The binder covers a mixed surface on its target, a DUF424 family protein from Methanogenium. Several strands present hydrophobic and polar side chains, with a short helix and an acidic loop alongside.

Target sequence: MYMKIHRYSGVGHIVAVCDTELLNTTLTDEDLTIHVNEGFYGTTQCTDDEVKDAIMHASNCNLIGKKAIRIAIECGILDKNGYMMIGDVPHAQIYRT

Starting design, an 86-residue minibinder: MEDMIKAAEMILKKYEKEKSKEAIKIKKKLREIIKLLKERDVKKAKKAAKELKKMVEKEPKEEREKFAVPGQFAIDVILYLRKLEQ

In silico complex, binder last:
């Protein structure tokens, strides 16, 4: 999985995670076109354990892909019904400010 | 909805010292989105988020990377508000 941590001094951070096959692809859902942007999700591959550690300590998470969502549910930070679909791709936004 | 307002405020703070024309336009659009979310005007907030998405997408690659966070926030607002309209 790709992961990037966006830090904001004094106010928290966002952990962005995407499944490996999704980076720089374009997803379409109805009239909405969504690019899985490497500037947001990053180009650094991380292990499952590295992702688990990062999302468990994150103030905010942005997750896209079946594997990323499964890991978040297994970690207990995302309810099994707490994600949405972009076409066939699950996505979740967890904002804890 | 309150979480999204707070996220937008965090993003504004991250870019508060950015003075480029692009940054000024992006920050202005973020403030518009915050106002519309506070008013619970779902249709106008979604339209403003679509405008923010386009603003970031039209930039050269370096600027799209610099503003990737507000770009993704715009996408997330659109998706959230579509779900509420369902």

Every structure and binding effect described here is predicted by computer, not measured. Each design adds mutations to the baseline, the best binder up to that point, and is compared with it.

## Positions 53 and 75

What does Lys53Glu + Ile75Ala do? The binder's Lys53 hydrogen-bonds to the backbone of target Thr33, and its Ile75 rests against target Ile34. The design is expected to be a weaker binder, so it is set aside. Both new residues only graze those partners. The lost hydrogen bond, the lost hydrophobic contact or both could be responsible.

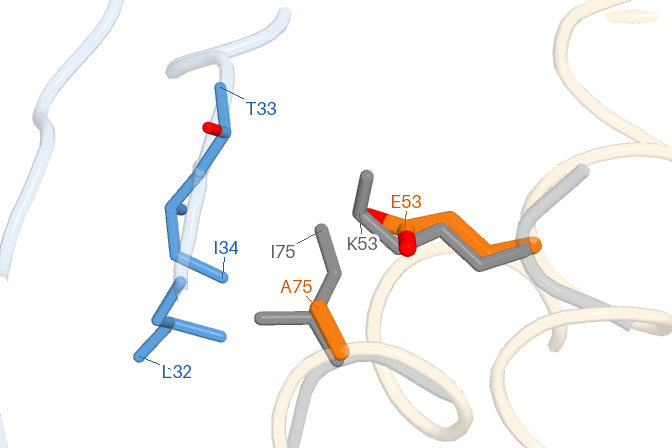
Lys53Glu + Ile75Ala near target Leu32, Thr33 and Ile34, with old side chains gray, new ones orange and target residues blue. Here and below, any dashes link polar atoms that lie close in one sampled model; the description keeps to bonds found in a majority of the models.

## Positions 6 and 69

How does Lys6His + Val69Ile fare? In the binder, Lys6 just brushes target Thr97, while Val69 sits against target His6 and Phe40. Predicted binding is about the same, and the baseline stays. The new histidine makes no lasting contact. Ile69 keeps the valine's partners and adds target Tyr8, suggesting room for an extra carbon but little reward for it.

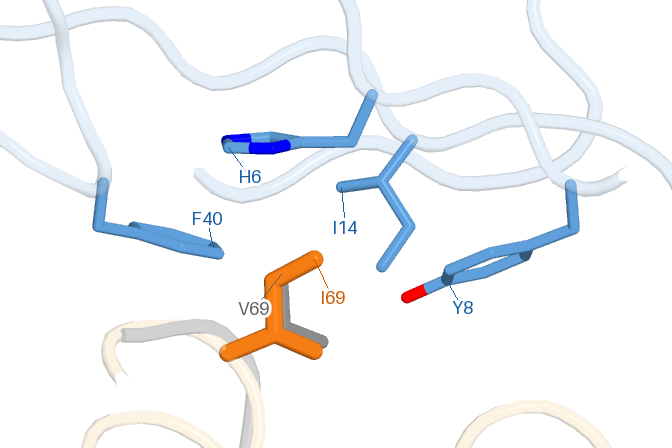
Val69Ile among target His6, Tyr8, Ile14 and Phe40.

## Positions 4 and 68

What follows from Met4Ile + Ala68Lys? The binder's Met4 grazes target Gln93, and its Ala68 lies on target Gly39 and Phe40. A weaker binder is expected, and neither mutation is kept. Ile4 hardly meets the target. Lys68 touches target His6 and hydrogen-bonds to the Gly39 backbone, but it leaves Phe40 and brings a positive charge near target Lys4, a plausible source of repulsion.

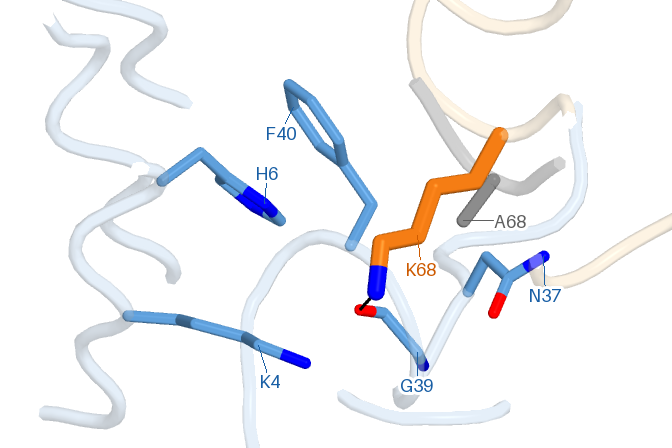
Ala68Lys with target Lys4, His6, Asn37, Gly39 and Phe40.

## Positions 65 and 78

What comes of Glu65Asp + Ile78Tyr? On the binder's fourth helix, Glu65 lies near the like-charged target Glu38, and Ile78 touches target Leu32. This design is expected to be a stronger binder and becomes the baseline. Asp65 remains near Glu38 but now touches target Gly39. Tyr78 keeps Leu32 and hydrogen-bonds to target Asp31, while binder Arg82 gains salt bridges to target Glu30 and Asp31. A better fit to the acidic loop may explain the gain, though neither mutation is tested alone.

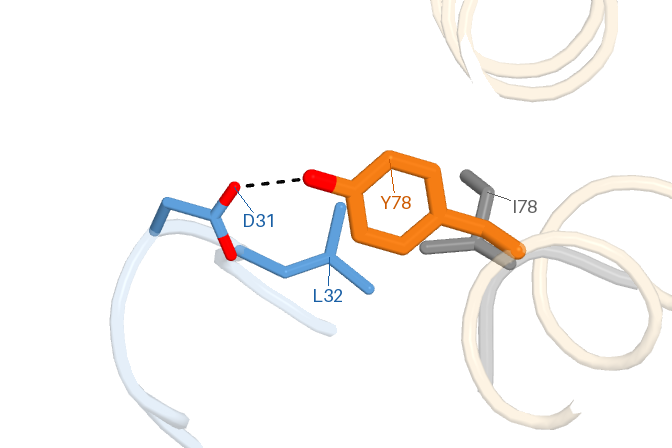
Ile78Tyr beside target Asp31 and Leu32.

## Positions 57 and 79

How does Glu57Leu + Leu79Tyr compare? The binder's Glu57 skims target Thr33, whereas its Leu79 nestles among target Leu32, Ile34, Met84 and Ile86. The prediction is a much weaker binder, and the baseline stands. Leu57 has no steady partner. Tyr79 keeps the hydrophobic contacts and hydrogen-bonds to target Asp29, but binder Arg82 loses its bond to that residue's backbone. The ring may crowd the site.

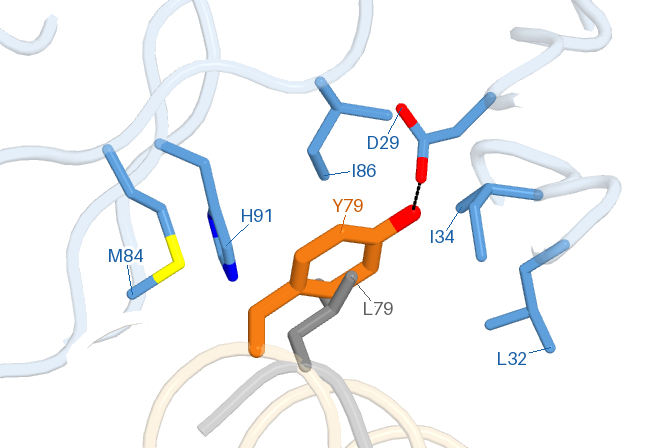
Leu79Tyr with target Asp29, Leu32, Ile34, Met84, Ile86 and His91.

## Positions 68 and 76

What happens with Ala68Ile + Asp76Leu? Binder Ala68 rests on target Gly39 and Phe40, and binder Asp76 hydrogen-bonds to target Asn62 and His91. The pair is expected to make a far weaker binder and is dropped. Ile68 adds target Asn37, but binder Lys61 loses its salt bridge to target Glu38. Leu76 touches target His91 and Gln93 without hydrogen bonding. Covering polar groups with a hydrophobic side chain is probably costly, and bulk at 68 may add to the loss.

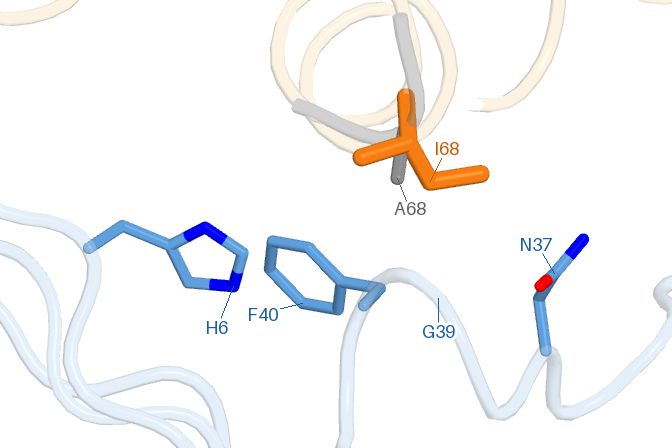
Ala68Ile near target His6, Asn37, Gly39 and Phe40.

## Positions 68 and 82

What is the effect of Ala68Asp + Arg82Tyr? The binder's Ala68 touches target Gly39 and Phe40, and its Arg82 forms salt bridges with target Asp29, Glu30 and Asp31. Binding is predicted to be much weaker, so the baseline remains. Asp68 pairs with target Lys4 but leaves Phe40. Tyr82 hydrogen-bonds to Glu30 and Asp31, yet its neutral ring likely cannot replace a positive charge at this acidic loop.

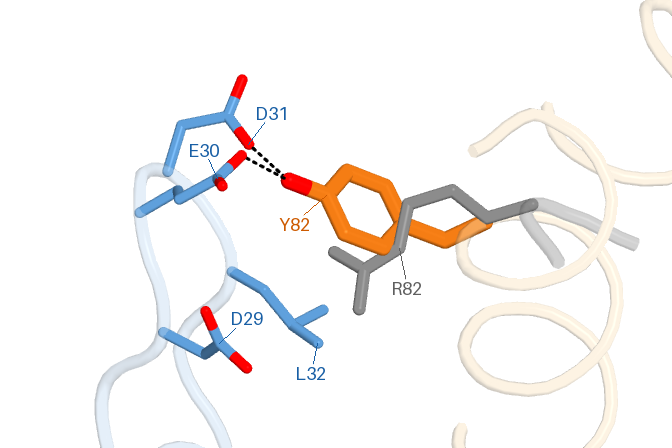
Arg82Tyr beside target Asp29, Glu30, Asp31 and Leu32.

## Positions 68 and 78

Where does Ala68Ser + Tyr78Ile lead? Binder Ala68 lies against target Gly39 and Phe40, while binder Tyr78 touches target Leu32 and hydrogen-bonds to Asp31. The result is expected to be a weaker binder and is not kept. Ser68 preserves the alanine's contacts and adds a hydrogen bond to the Gly39 backbone. Ile78 retains only Leu32, and binder Arg82 also lets go of Asp31, making the tyrosine's removal the likelier cause.

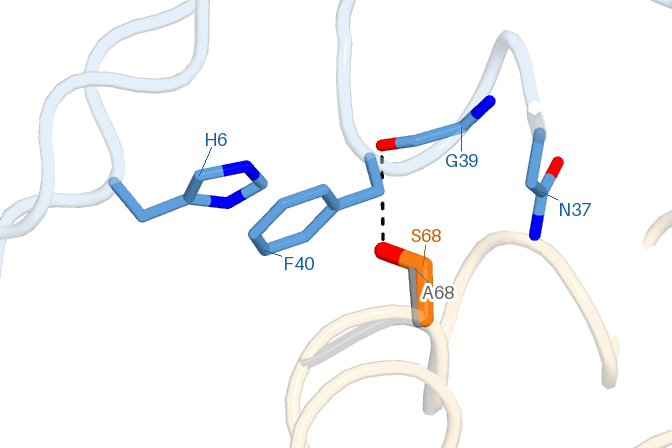
Ala68Ser near target His6, Asn37, Gly39 and Phe40.

## Positions 76 and 79

What does Asp76Phe + Leu79Phe bring? The binder's Asp76 hydrogen-bonds to target Asn62 and His91, and its Leu79 occupies the hydrophobic patch around target Ile34 and Ile86. A weaker binder is predicted, leaving the baseline in place. Phe76 trades the hydrogen bonds for contact with target Met84, Gln93 and Tyr95. Phe79 exchanges target Leu32 for Asp29, and binder Tyr78 loses target Asp31. The added packing apparently does not repay the lost polar interactions.

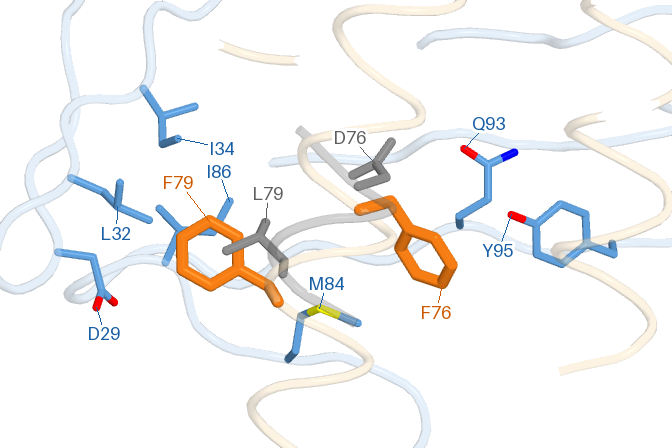
Asp76Phe + Leu79Phe with target Asp29, Leu32, Ile34, Met84, Ile86, Gln93 and Tyr95.

## Positions 68 and 79

How does Ala68Gly + Leu79Ser turn out? In the binder, Ala68 meets target Gly39 and Phe40, and Leu79 meets target Leu32, Ile34, Met84 and Ile86. This design is expected to be a much weaker binder and is discarded. Both replacements scarcely reach the target. Serine probably leaves the hydrophobic patch unfilled, and glycine may also destabilize the binder's helix.

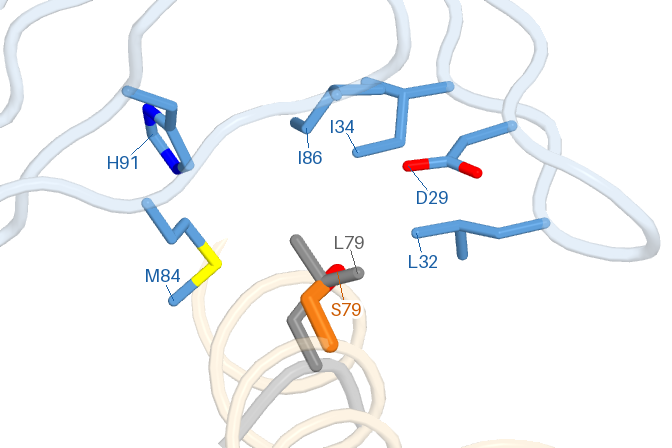
Leu79Ser with target Asp29, Leu32, Ile34, Met84, Ile86 and His91.

## Positions 3 and 69

What changes with Asp3Glu + Val69Tyr? Binder Asp3 leans on target Tyr95, and binder Val69 on target His6 and Phe40. Expected binding is weaker, and the baseline holds. Glu3 still touches Tyr95. Tyr69 keeps Phe40 and reaches target Tyr8 and Ile14, but loses His6. A site that accepts isoleucine may be less suited to a large ring.

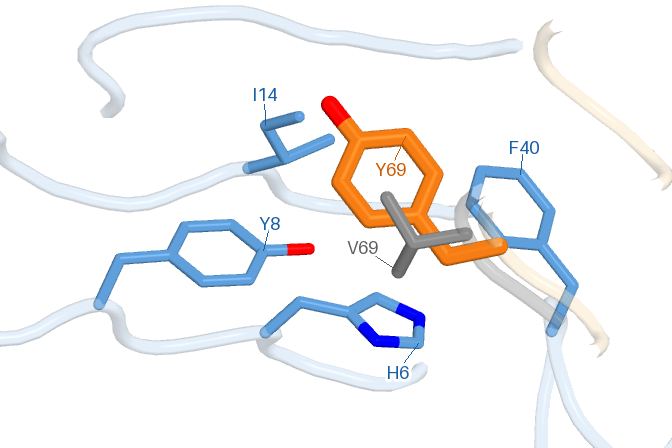
Val69Tyr among target His6, Tyr8, Ile14 and Phe40.

## Positions 50 and 76

How does Lys50Phe + Asp76Asn fare? The binder's Lys50 hydrogen-bonds to the backbone of target Asp31, and its Asp76 to target Asn62 and His91. The pair is expected to give a stronger binder, and both mutations enter the baseline. Phe50 settles against target Leu32. Asn76 keeps the bond to Asn62 and bonds to target Gln93 in place of His91. Its neutral amide both donates and accepts hydrogen bonds, which may suit these partners, although the added packing could also contribute.

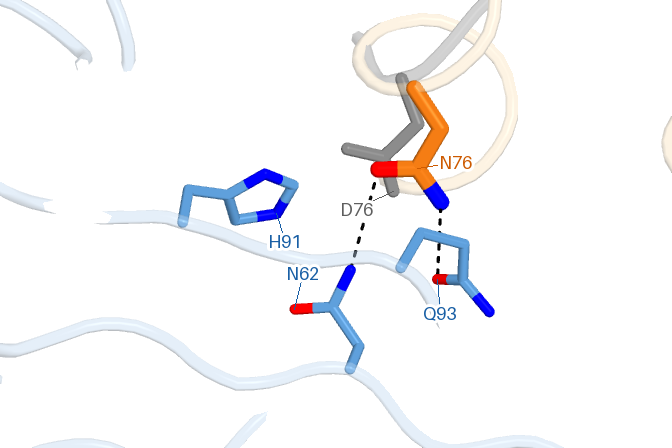
Asp76Asn with target Asn62, His91 and Gln93.

## Positions 7 and 67

What follows from Ala7Ser + Phe67Leu? Binder Ala7 grazes target Tyr95, and binder Phe67 has no lasting contact with the target. The design is expected to be a weaker binder and is set aside. Ser7 still only grazes Tyr95, and Leu67 also stays clear of the target. The contacts do not explain the loss.

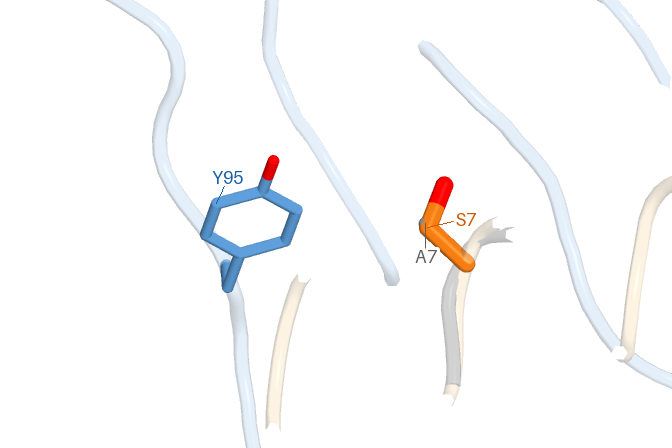
Ala7Ser beside target Tyr95.

## Positions 7 and 10

What about Ala7Ser + Met10Asp? On the binder's first helix, Ala7 brushes target Tyr95, and Met10 touches target Tyr8 and Val11. Predicted binding is essentially unchanged, so the baseline stays. Ser7 sits much as alanine does, and Asp10 retains only Tyr8, suggesting that the Val11 contact matters little. Serine's apparent tolerance here points to Phe67Leu in the previous design, perhaps through the binder's own packing.

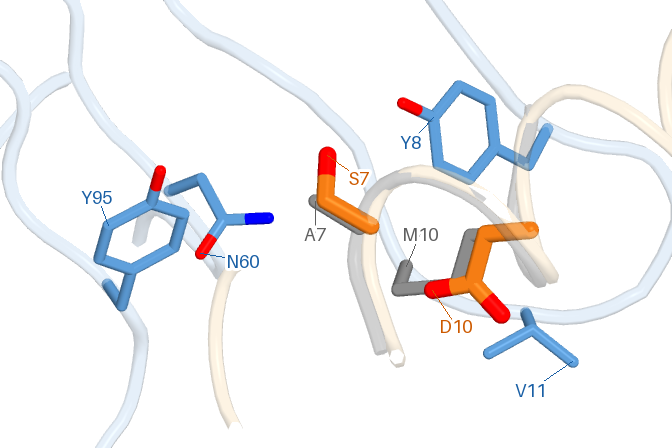
Ala7Ser + Met10Asp with target Tyr8, Val11, Asn60 and Tyr95.

## Positions 3 and 82

What does Asp3Gln + Arg82Lys do? Binder Asp3 touches target Tyr95. Binder Arg82 forms salt bridges with target Asp29 and Glu30 and hydrogen-bonds to the Asp29 backbone. A weaker binder is expected, and neither mutation is carried forward. Gln3 keeps Tyr95, but Lys82 pairs only with Glu30. Charge alone seems insufficient, as arginine's broad guanidinium group can engage more of the loop.

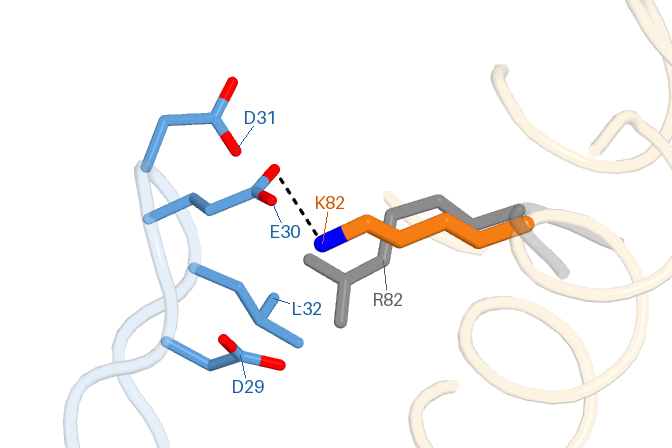
Arg82Lys beside target Asp29, Glu30, Asp31 and Leu32.

## Positions 10 and 82

How does Met10Phe + Arg82Trp compare? The binder's Met10 lies on target Tyr8 and Val11, and its Arg82 pairs with target Asp29 and Glu30. Binding is predicted to be far weaker, and the baseline is retained. Phe10 has no steady partner, while Trp82 rests on target Leu32 with no salt bridges. Since position 10 tolerates aspartate, losing the arginine is the likelier cause.

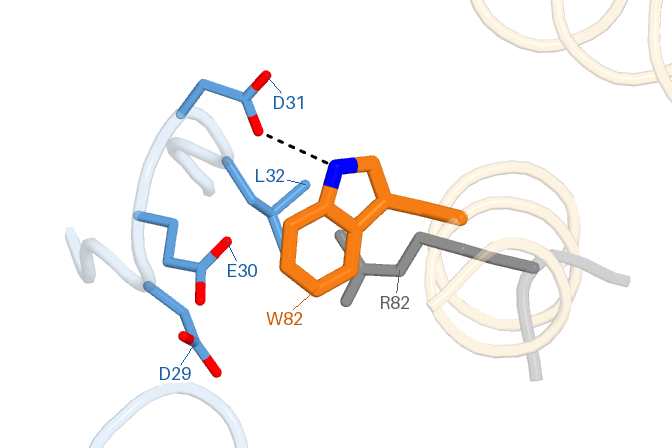
Arg82Trp beside target Asp29, Glu30, Asp31 and Leu32.

## Positions 50 and 68

What comes of Phe50Lys + Ala68Ser? Binder Phe50 touches target Leu32, and binder Ala68 touches target Gly39 and Phe40. The design is expected to bind about equally well and does not replace the baseline. Lys50 regains its hydrogen bond to the backbone of target Asp31, and Ser68 adds one to the Gly39 backbone. Unless the effects cancel, both mutations are tolerated, which suggests that Asn76 supplies more of the earlier gain than Phe50.

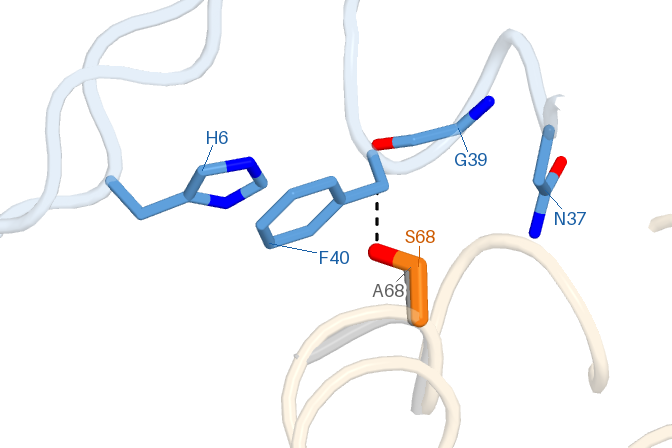
Ala68Ser with target His6, Asn37, Gly39 and Phe40.

## Positions 76 and 83

What happens with Asn76Arg + Lys83Ile? The binder's Asn76 hydrogen-bonds to target Asn62 and Gln93, and its Lys83 lies along target Met84. This is expected to be a much weaker binder, so the baseline stands. Ile83 keeps Met84. Arg76 touches target Gln93 and Tyr95 but makes neither of the asparagine's hydrogen bonds, probably because it is too long for this polar site.

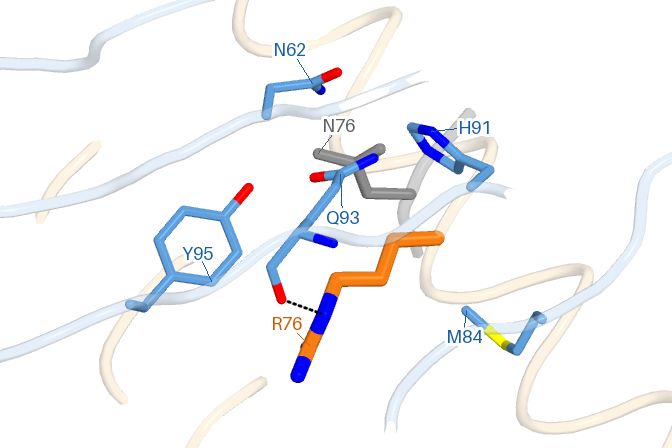
Asn76Arg with target Asn62, Met84, His91, Gln93 and Tyr95.

## What the target wants

The best design carries Lys50Phe + Glu65Asp + Asp76Asn + Ile78Tyr. It is expected to be a much stronger binder than the starting design, and its interface is modelled with confidence.

Final sequence: MEDMIKAAEMILKKYEKEKSKEAIKIKKKLREIIKLLKERDVKKAKKAAFELKKMVEKEPKEERDKFAVPGQFAINVYLYLRKLEQ

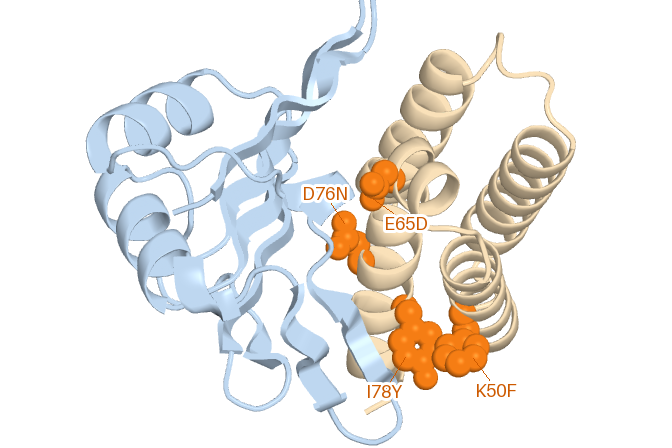
The final complex, with the target pale blue, the binder pale orange and side chains that differ from the start as orange spheres.

The predictions favor an interface carried mainly by the binder's fourth helix, though paired mutations make each position's role an inference. They favor a short hydrogen-bonding residue at 76, with asparagine facing target Asn62 and Gln93, and leucine at 79 on the hydrophobic patch around target Leu32 and Ile86. At the target's acidic loop they favor arginine at 82, with tyrosine at 78 against target Leu32.

Near target Gly39 and Phe40, the predictions prefer alanine or serine at 68 and valine or isoleucine at 69. Binder Lys53 and Ile75, which meet target Thr33 and Ile34, appear worth keeping, as does Phe67. Positions 6, 7, 10 and 50 seem more forgiving.

The predictions disfavor long or hydrophobic side chains at 76, rings or serine at 79, and lysine or aromatics at 82. Glycine, bulk or charge at 68 and tyrosine at 69 also appear only in designs expected to bind more weakly.